# Reading a nanobody interface on the SecDF P1 head

## The site and the starting contacts

The target is the SecDF P1 head subdomain domain-containing protein from Rhodobacterales; SecD and SecF belong to the bacterial protein-export machinery. Its site poses a mixed chemical problem. Apolar residues such as Phe56, Ile79, Ile81, Ile97, Phe102 and Val103 lie close to charged ones such as Glu43, Glu54, Arg58 and Asp98. A binder must cover the former without leaving the latter poorly matched.

The structures described here were modelled, and the binding outcomes were predicted from those models rather than measured.

Target sequence: MTIRAALFTLLWSTTALANEAATVLFVSGPSRQLNFAQGDVLELHLSESGGQAEVFVRLGEPARDALADLTRLSVGQVIDIGFCDHIFTSPVVHASIDSGTFVITGTTVQRAEALRALWHGRTGCDELAPEIFELEAR

The binder is a nanobody, a single antibody domain that binds mainly through three loops, CDR1 to CDR3. Residues are numbered sequentially along each chain, not by an antibody scheme.

Starting nanobody: QVQLVESGGGLVQAGGSLRLSCVVSGSEHKIDAMGWYRQAPGKQRELVAAISNRGGTFYVDSVKGRFTISKDNAKKTVYLQMNSLKPEDTADYFCNLLPWGSAGNNVWGQGTQVTVSS

Predicted starting complex, target first:
Amino acid sequence: MTIRAALFTLLWSTTALANEAATVLFVSGPSRQLNFAQGDVLELHLSESGGQAEVFVRLGEPARDALADLTRLSVGQVIDIGFCDHIFTSPVVHASIDSGTFVITGTTVQRAEALRALWHGRTGCDELAPEIFELEAR
Amino acid sequence: QVQLVESGGGLVQAGGSLRLSCVVSGSEHKIDAMGWYRQAPGKQRELVAAISNRGGTFYVDSVKGRFTISKDNAKKTVYLQMNSLKPEDTADYFCNLLPWGSAGNNVWGQGTQVTVSS
């Protein structure tokens, strides 16, 4: 009576780590949110003025068309614009944004530089110091 | 309704200068920023320069150091001073809002043609 021990190698499918393109900016409307990854942003330029920073943004396709659609559907409503789960501003939409270009004003230099570093892939949201997202009265 | 009237274009020799003007009217909400755009034949309209309410400026690399954007808030006018013009600057030039996520505008003016001869 010969017992043959078959060694079964368990095939463990390693759960693939969910790799998402890092969101650089989000725009959240009443019905949906758009997430713009590094490749969606063609230009991101910082300017300092009056002791504050401004960020000029230019989107490429398909993000340009997606923003135009979201803003067209959101006329008369509030949208949220931010990064790393923090809102920069919540403007009312007065007309569609068809050019894919806009400016973020009234932010700090530290926050604007963090956004640029995120866009360049030099950092991630989990690596940023939380205090850069606090507004300080001056 | 926002209305945009561009002027100051023309024919100029390479190395020359032009000053463009844009009069903005008909807006009932605060304008956060203005941009100058250009469109060469067969190409997309693209941002060239921008200026915010606070005077912050942006320029694409191809015009940096040669072009200067400025504004007069009282006159609701935006200017583009173009120096050291090159044949590749030949295009129709347009101004429009550069929104802070809200003040977008999909209406354009007639534009003003800039032609730079070599």
């Amino acid at each position: 009576m010969t017992i043959r021990a078959a060694l079964f190698t368990l095939l463990w499918s390693t759960t693939a780590l969910a790799n998402e393109a890092a969101t650089v900016l989000f725009v959240s409307g009443p019905s949906r949110q758009l997430n713009f990854a590094q490749g969606d942003v063609l230009e991101l330029h910082l300017s300092e003025s009056g002791g504050q920073a401004e960020v000029f943004v230019r989107l490429g396709e398909p993000a340009r068309d997606a923003l135009a659609d979201l803003t067209r559907l959101s006329v008369g409503q509030v949208i949220d614009i931010g990064f790393c789960d923090h809102i920069f501003t919540s403007p009312v939409v007065h007309a569609s944004i068809d050019s894919g270009t806009f400016v973020i004003t009234g932010t700090t230099v530290q926050r604007a530089e963090a956004l640029r570093a995120l866009w360049h892939g030099r950092t991630g949201c989990d690596e940023l110091a939380p205090e850069i997202f606090e507004l300080e009265a001056r | 309704q926002v209305q945009l009237v561009e002027s100051g274009g023309g024919l100029v020799q390479a190395g020359g200068s032009l000053r463009l003007s844009c009069v903005v009217s008909g807006s009932e909400h605060k304008i956060d920023a203005m941009g100058w755009y250009r469109q060469a034949p067969g190409k997309q309209r693209e941002l060239v320069a921008a200026i915010s309410n606070r005077g912050g400026t942006f320029y694409v690399d191809s015009v940096k150091g040669r072009f200067t954007i400025s504004k007069d808030n009282a006159k609701k006018t935006v200017y583009l001073q173009m120096n050291s013009l090159k044949p590749e600057d030949t295009a129709d030039y347009f101004c429009n809002l550069l929104p802070w996520g809200s003040a977008g505008n999909n209406v354009w003016g007639q534009g003003t043609q800039v032609t730079v001869s070599s």

In the starting model, the binder's CDR2 ran near the target's Phe56: Ala50 and Phe58 packed against it, while Ser52 and Arg54 hydrogen-bonded to Glu54 and Gln52. In CDR3, Leu98 and Pro99 covered Phe102, and Trp100 lay against Pro91. This was the first template, the design against which each new one was compared.

## CDR2 and CDR3 around the target's Phe56

The first design carried G56P, in CDR2. It was predicted to impair binding severely, so the template stayed unchanged. Gly56 had made only slight contact with the target's Ser47, Glu54 and Phe56, and the model could not place Pro56 reliably. Proline's rigid ring may have restricted a loop that glycine leaves flexible.

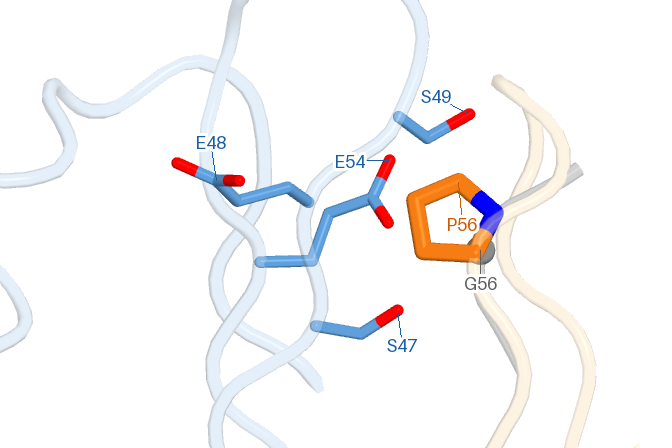
G56P on the earlier pose, with the old residue gray, the new one orange and the target's Ser47, Glu48, Ser49 and Glu54 blue. Each close-up shows one of several predicted models, with close polar atoms joined by dashes; the text counts only contacts that most of the models share.

The next design combined G56N in CDR2 with W100I in CDR3. Predicted affinity fell sharply, and the template was kept. Trp100 had packed on the target's Pro91; isoleucine is smaller and lacks the aromatic ring, which may have weakened that contact. Neither new side chain had a dependable position, and the design does not show which replacement did the harm.

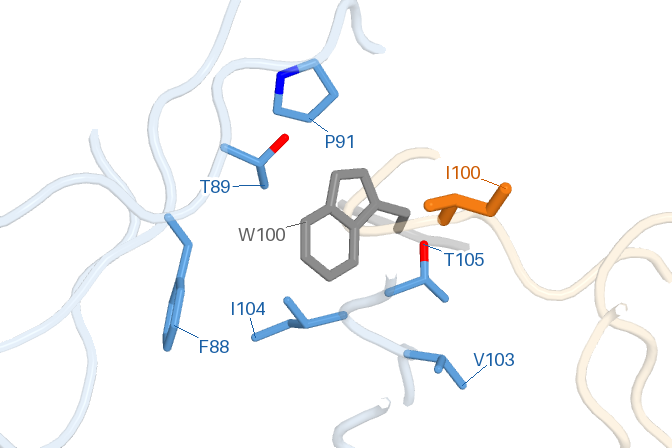
W100I beside the target's Phe88, Thr89, Pro91, Val103, Ile104 and Thr105.

A33L enlarged a small CDR1 residue. This replacement was predicted to impair binding, leaving the template in place. Ala33 had only grazed the target's Val103. Leucine is also apolar, so its extra bulk is the likelier problem, though its modelled position was too uncertain to confirm a clash.

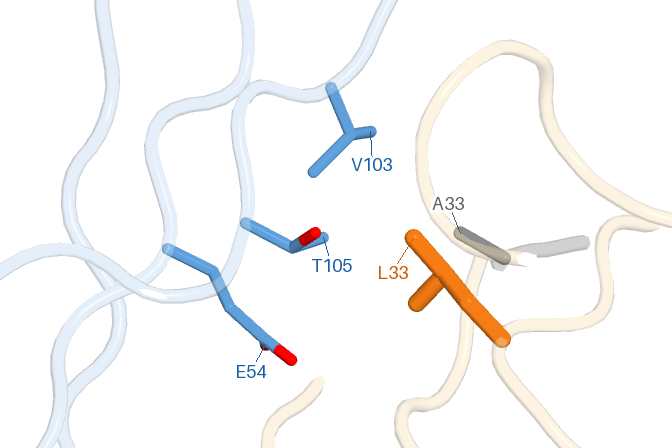
A33L near the target's Glu54, Val103 and Thr105.

L98F exchanged one apolar CDR3 side chain for another. Predicted affinity decreased, and the template did not change. Leu98 had packed on the target's Phe56, Thr101, Phe102 and Val103. The larger, flatter phenylalanine may have suited that space less well, but no trustworthy new contacts were available to test the idea.

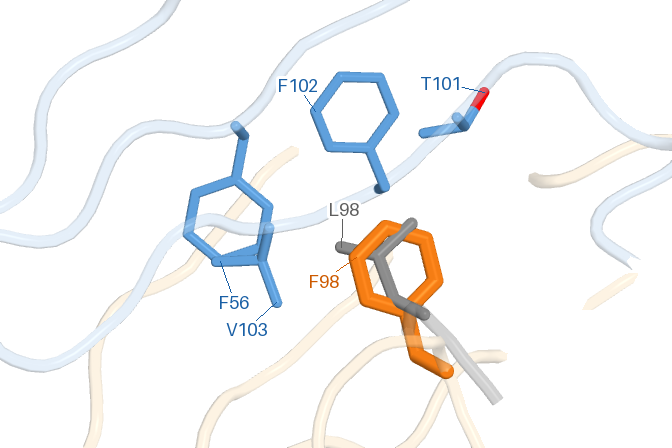
L98F facing the target's Phe56, Thr101, Phe102 and Val103.

Another design paired G55Q in CDR2 with P99F in CDR3. The pair brought a predicted loss, so the template stood. Gly55 had no steady contact with the target, whereas Pro99 had packed on Ile97 and Phe102 and shared a backbone-to-backbone hydrogen bond with Val103. Replacing compact proline with a bulky ring may have disturbed that arrangement, but the two effects cannot be separated and neither new residue was placed with confidence.

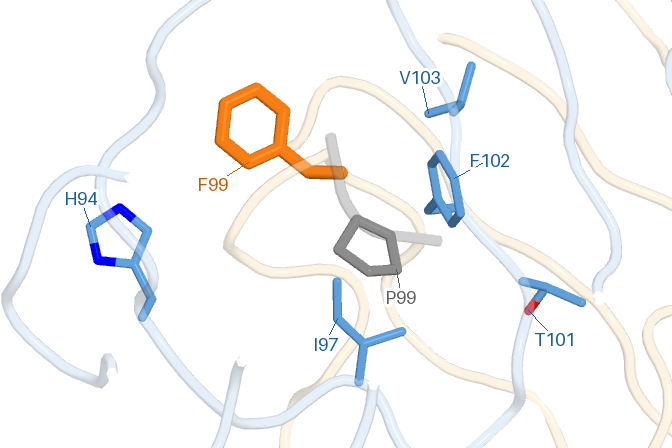
P99F near the target's His94, Ile97, Thr101, Phe102 and Val103.

F58D put an acid at the CDR2 position that had packed on the target's Glu43, His45 and Phe56. Predicted affinity was much lower, and the template was retained. Aspartate gives up the aromatic surface and brings negative charge towards Glu43, a plausible reason for the loss even though its final position was unclear.

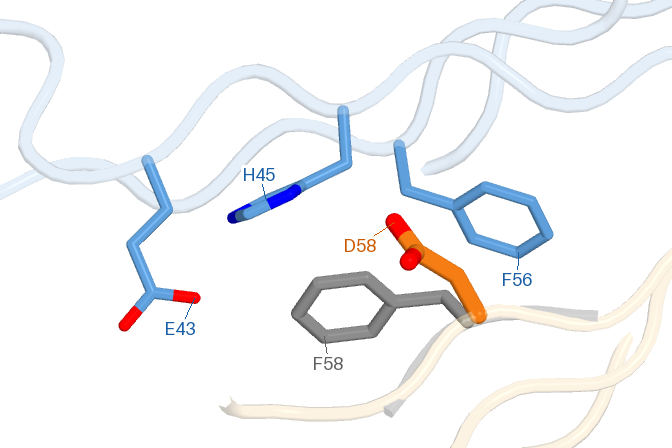
F58D on the earlier pose, facing the target's Glu43, His45 and Phe56.

## CDR3 near the target's His94

S102Q lengthened a polar CDR3 side chain. Predicted affinity was essentially unchanged, and the template was not replaced. Ser102 had only brushed the target's His94; Gln102 packed on it and formed a hydrogen bond through its own backbone. The binder's Gln44 also gained a hydrogen bond to Glu61. These additions brought no clear predicted benefit, and the contacts do not explain why.

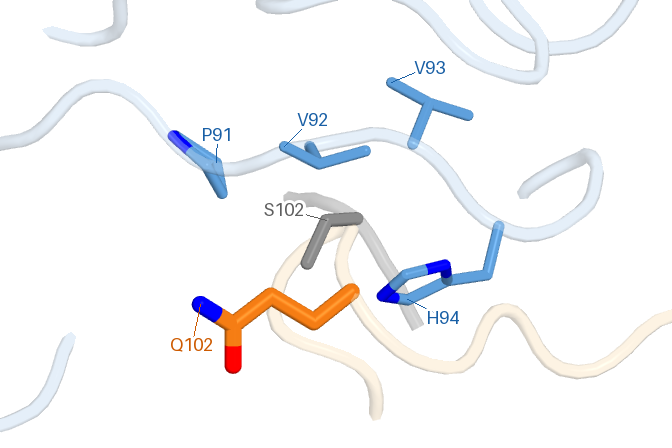
S102Q beside the target's Pro91, Val92, Val93 and His94.

S102L was then combined with N105M, also in CDR3. Together they were predicted to impair binding, and the template remained. Ser102 and Asn105 had lightly touched the target's His94 and Ala95, respectively. Two polar side chains became apolar ones, which may suit this partly polar edge less well. The new positions were unresolved, and the replacements were not tested separately.

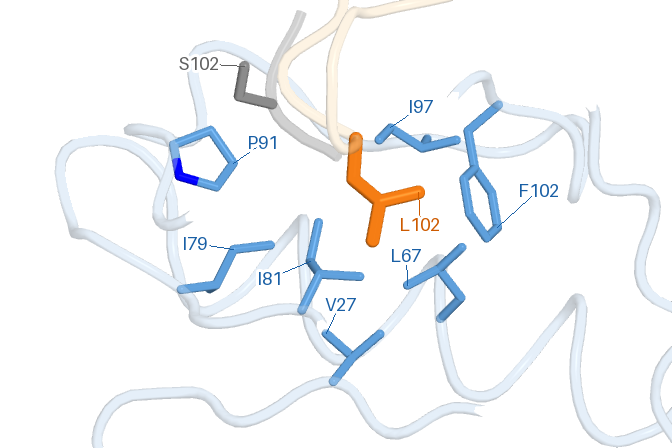
S102L near the target's Val27, Leu67, Ile79, Ile81, Pro91, Ile97 and Phe102.

P99K returned to the proline in CDR3. It brought a large predicted loss, so the template was unchanged. Where Pro99 had packed on the target's Ile97 and Phe102, lysine introduced a long, positively charged chain. Placing charge against apolar residues is a likely cost, although the model gave no reliable view of Lys99.

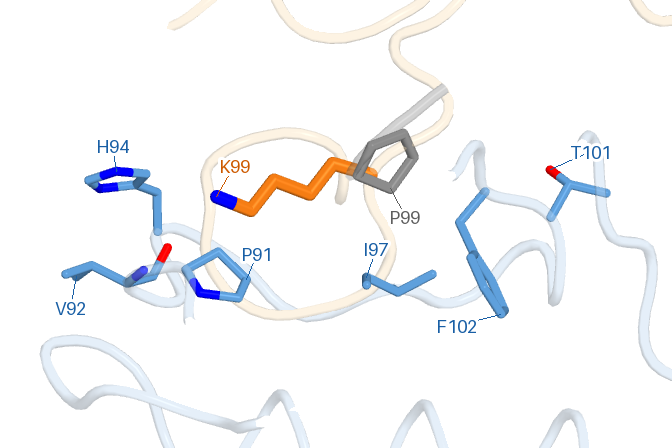
P99K on the earlier pose, near the target's Pro91, Val92, His94, Ile97, Thr101 and Phe102.

## CDR2 along the target's Ser47 to Glu54

The next design joined A50L and G56T, both in CDR2. Predicted affinity was about the same, and the template was kept. Leu50 held the contact with the target's Phe56 and added Thr101, while Thr56 packed on and hydrogen-bonded to Ser47. Elsewhere, Ala33 and Ser52 gained packing, but Leu47 lost Thr101, Leu98 lost Val103, and Arg54 lost its hydrogen bond to Gln52. The gains and losses may have offset one another.

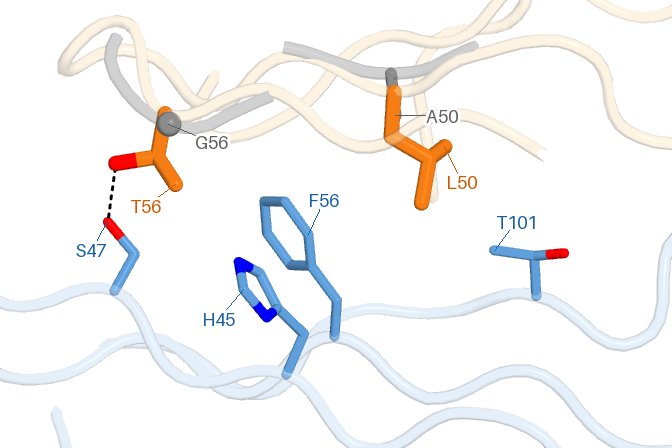
G56T and A50L near the target's His45, Ser47, Phe56 and Thr101.

R54F replaced a charged CDR2 side chain with an aromatic one. It was predicted to improve binding and became the new template. Arg54 had hydrogen-bonded to the target's Gln52 and packed on Gln52 and Glu54; Phe54 packed on Glu48, Ser49, Gln52, Ala53 and Glu54. Trp100 also gained a hydrogen bond from its backbone to Thr105, while Leu98 lost Val103. The broader contact of the aromatic ring may have outweighed the lost polar bond.

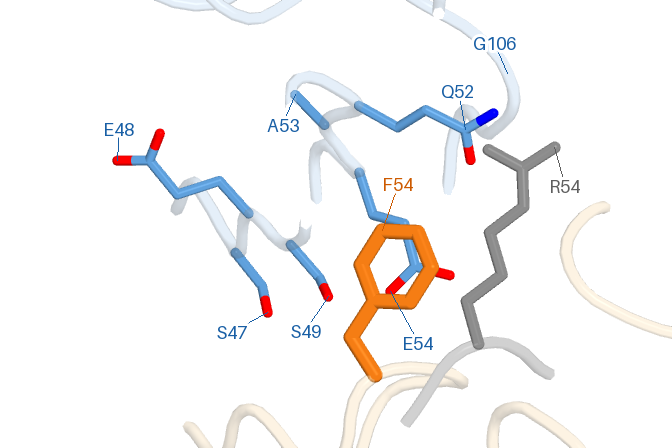
R54F near the target's Ser47, Glu48, Ser49, Gln52, Ala53, Glu54 and Gly106.

## CDR3 beside the target's Ile97 to Ser99

N106E placed a negative charge near the end of CDR3. Predicted affinity rose, and this replacement joined R54F in the template. Asn106 had hydrogen-bonded to the target's Ser96; Glu106 instead bonded to Ser99 and packed on Ile97. Asn105 gained packing on His94 and Trp108 on Ser99, while Leu47 lost Thr101. Trp100 exchanged its bond to Thr105 for a backbone-to-backbone one with Val103. Glutamate's longer side chain may have helped it reach Ser99.

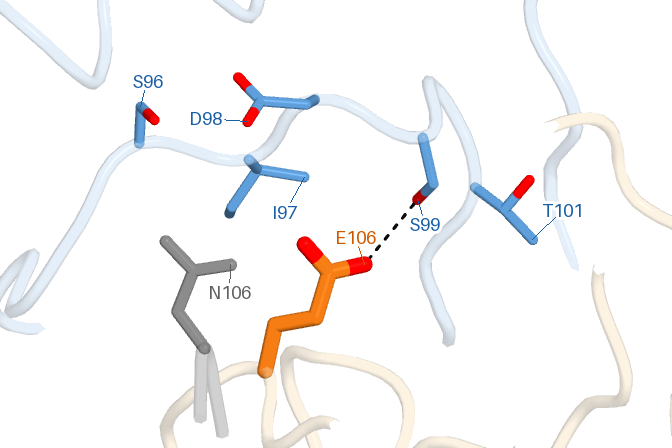
N106E near the target's Ser96, Ile97, Asp98, Ser99 and Thr101.

## Aromatic and polar positions across both loops

G56F in CDR2 was tried together with A103E in CDR3. The pair gave a large predicted gain, and both entered the template. Gly56 had barely met the target's Ser47, whereas the binder's new Phe56 packed on the target's His45 and Phe56. Glu103 made only marginal contact with His94. Tyr37 gained a hydrogen bond to Ser99 and Phe58 gained packing on Arg58, while Ser52 lost a bond to Ser47, Phe58 lost His45 and Leu98 lost Phe56. The added aromatic contact is a plausible contributor, but the pair does not isolate its effect.

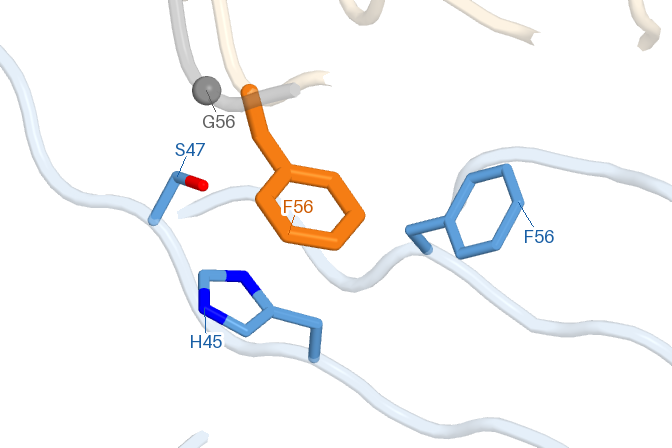
G56F facing the target's His45, Ser47 and Phe56.

W100T shortened the tryptophan in CDR3. Predicted affinity fell, and the template stayed. Trp100 now covered the target's Ile79, Ile81, Pro91, Ile97 and Phe102 and shared a backbone hydrogen bond with Val103; Thr100 packed only on Thr105. New backbone bonds from Gly101 and Gly104 did not rescue the prediction, and bonds from Arg45, Asn53 and Asn105 disappeared. The loss of a large aromatic surface probably mattered.

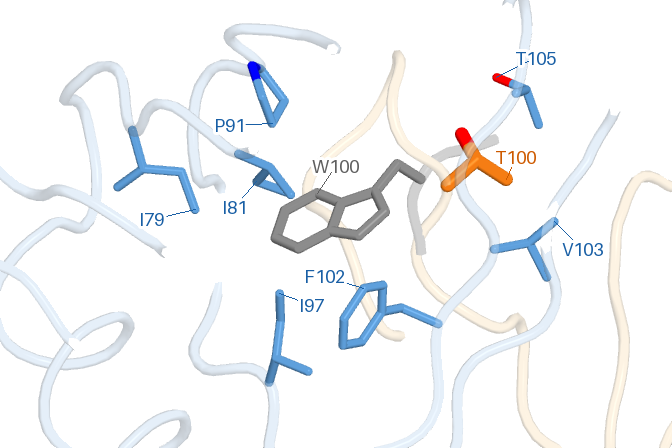
W100T near the target's Ile79, Ile81, Pro91, Ile97, Phe102, Val103 and Thr105.

S52T added a methyl group in CDR2. The prediction was practically level with the template, which was not replaced. Thr52 preserved the hydrogen bond to the target's Glu54 and added packing on Phe56, while neighbouring Asn53 lost its backbone bond to Glu54. That exchange may account for the lack of change.

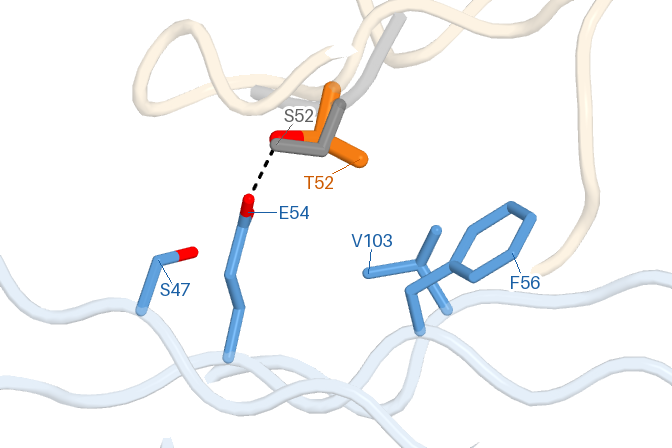
S52T near the target's Ser47, Glu54, Phe56 and Val103.

F58V kept an apolar residue in CDR2 but removed its ring. It was predicted to impair binding, and the template held. Phe58 had packed on the target's Glu43, Phe56 and Arg58; Val58 kept only Phe56. Gln44 gained contacts with Glu61 and Arg64, and Leu98 regained Phe56, but Tyr37 lost its bond to Ser99 and the binder's Phe56 lost its packing on the target's Phe56. Valine's smaller surface is a likely reason for the loss.

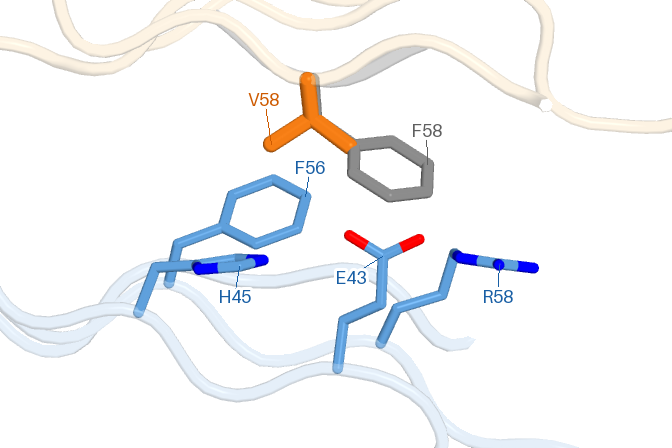
F58V near the target's Glu43, His45, Phe56 and Arg58.

P99L tested a flexible apolar side chain in CDR3. Predicted affinity was lower, so the template remained. Pro99's packing on the target's Ile97 and Phe102 and its backbone bond with Val103 gave way to a faint contact with Val103. Asn105 also lost its bond to the backbone of His94. Glu106 no longer sat near the like-charged Asp98, but that relief was not enough. Leucine's apolar character evidently did not replace proline's compact, rigid shape in the model.

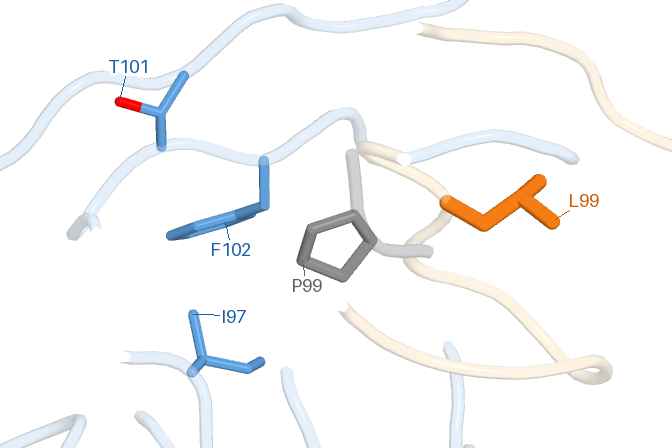
P99L near the target's Ile97, Thr101 and Phe102.

P99E put an acid at the same position. It too brought a predicted loss, and the template was unchanged. Glu99 packed on the target's Thr105 instead of Ile97 and Phe102, and the backbone bond with Val103 was lost. Trp100 gained Leu67, while Leu47 lost Arg58 and Asn53 lost a bond to Glu54. A charged side chain is a poor substitute for an apolar contact, which may explain the result.

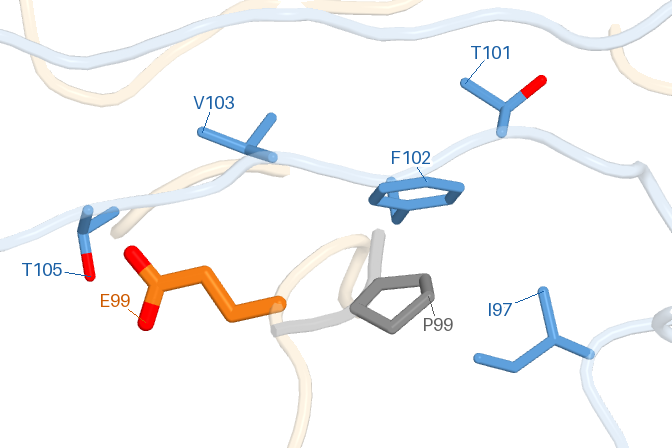
P99E near the target's Ile97, Thr101, Phe102, Val103 and Thr105.

The best design overall therefore carried R54F, N106E, G56F and A103E, with a large predicted gain over the starting nanobody.

Final nanobody: QVQLVESGGGLVQAGGSLRLSCVVSGSEHKIDAMGWYRQAPGKQRELVAAISNFGFTFYVDSVKGRFTISKDNAKKTVYLQMNSLKPEDTADYFCNLLPWGSEGNEVWGQGTQVTVSS

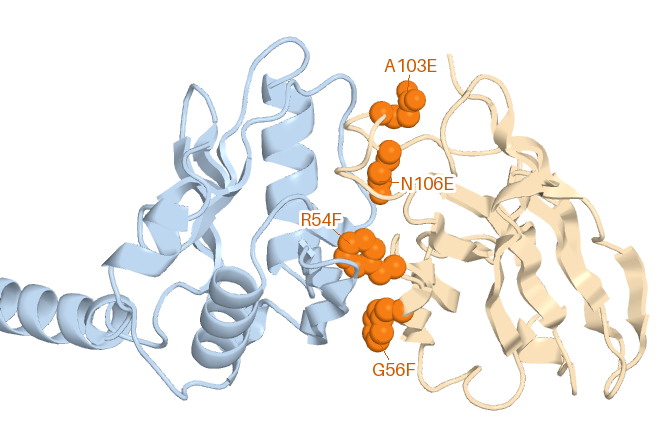
The whole final complex, with the target pale blue, the binder pale orange and the changed side chains as orange spheres.

## What this target wants from a binder

The predictions favor aromatic side chains at binder positions 54 and 58, where they cover the target's Ser47 to Glu54 stretch and its Glu43, Phe56 and Arg58. Phenylalanine at 56 also looks promising against His45 and Phe56, although it was tested only alongside A103E. Proline at 56 is best avoided.

In CDR3, they favor keeping Pro99: phenylalanine, lysine, leucine and glutamate all accompanied losses, though phenylalanine came with a second replacement. Trp100 should stay large and aromatic to cover the apolar group around Ile79, Ile81, Pro91, Ile97 and Phe102. Leu98 was preferred to phenylalanine, and Ala33 to leucine, so more apolar bulk is not always better.

Polar contacts matter at the edges. Position 52 tolerated serine or threonine, both of which bonded to Glu54, and position 102 tolerated serine or glutamine. Glu106 is favored for its contacts with Ile97 and Ser99, despite the nearby negative charge of Asp98. Asn105 is worth keeping for its bond to the backbone of His94, but its replacement was never tested alone. The value of Glu103 remains unresolved.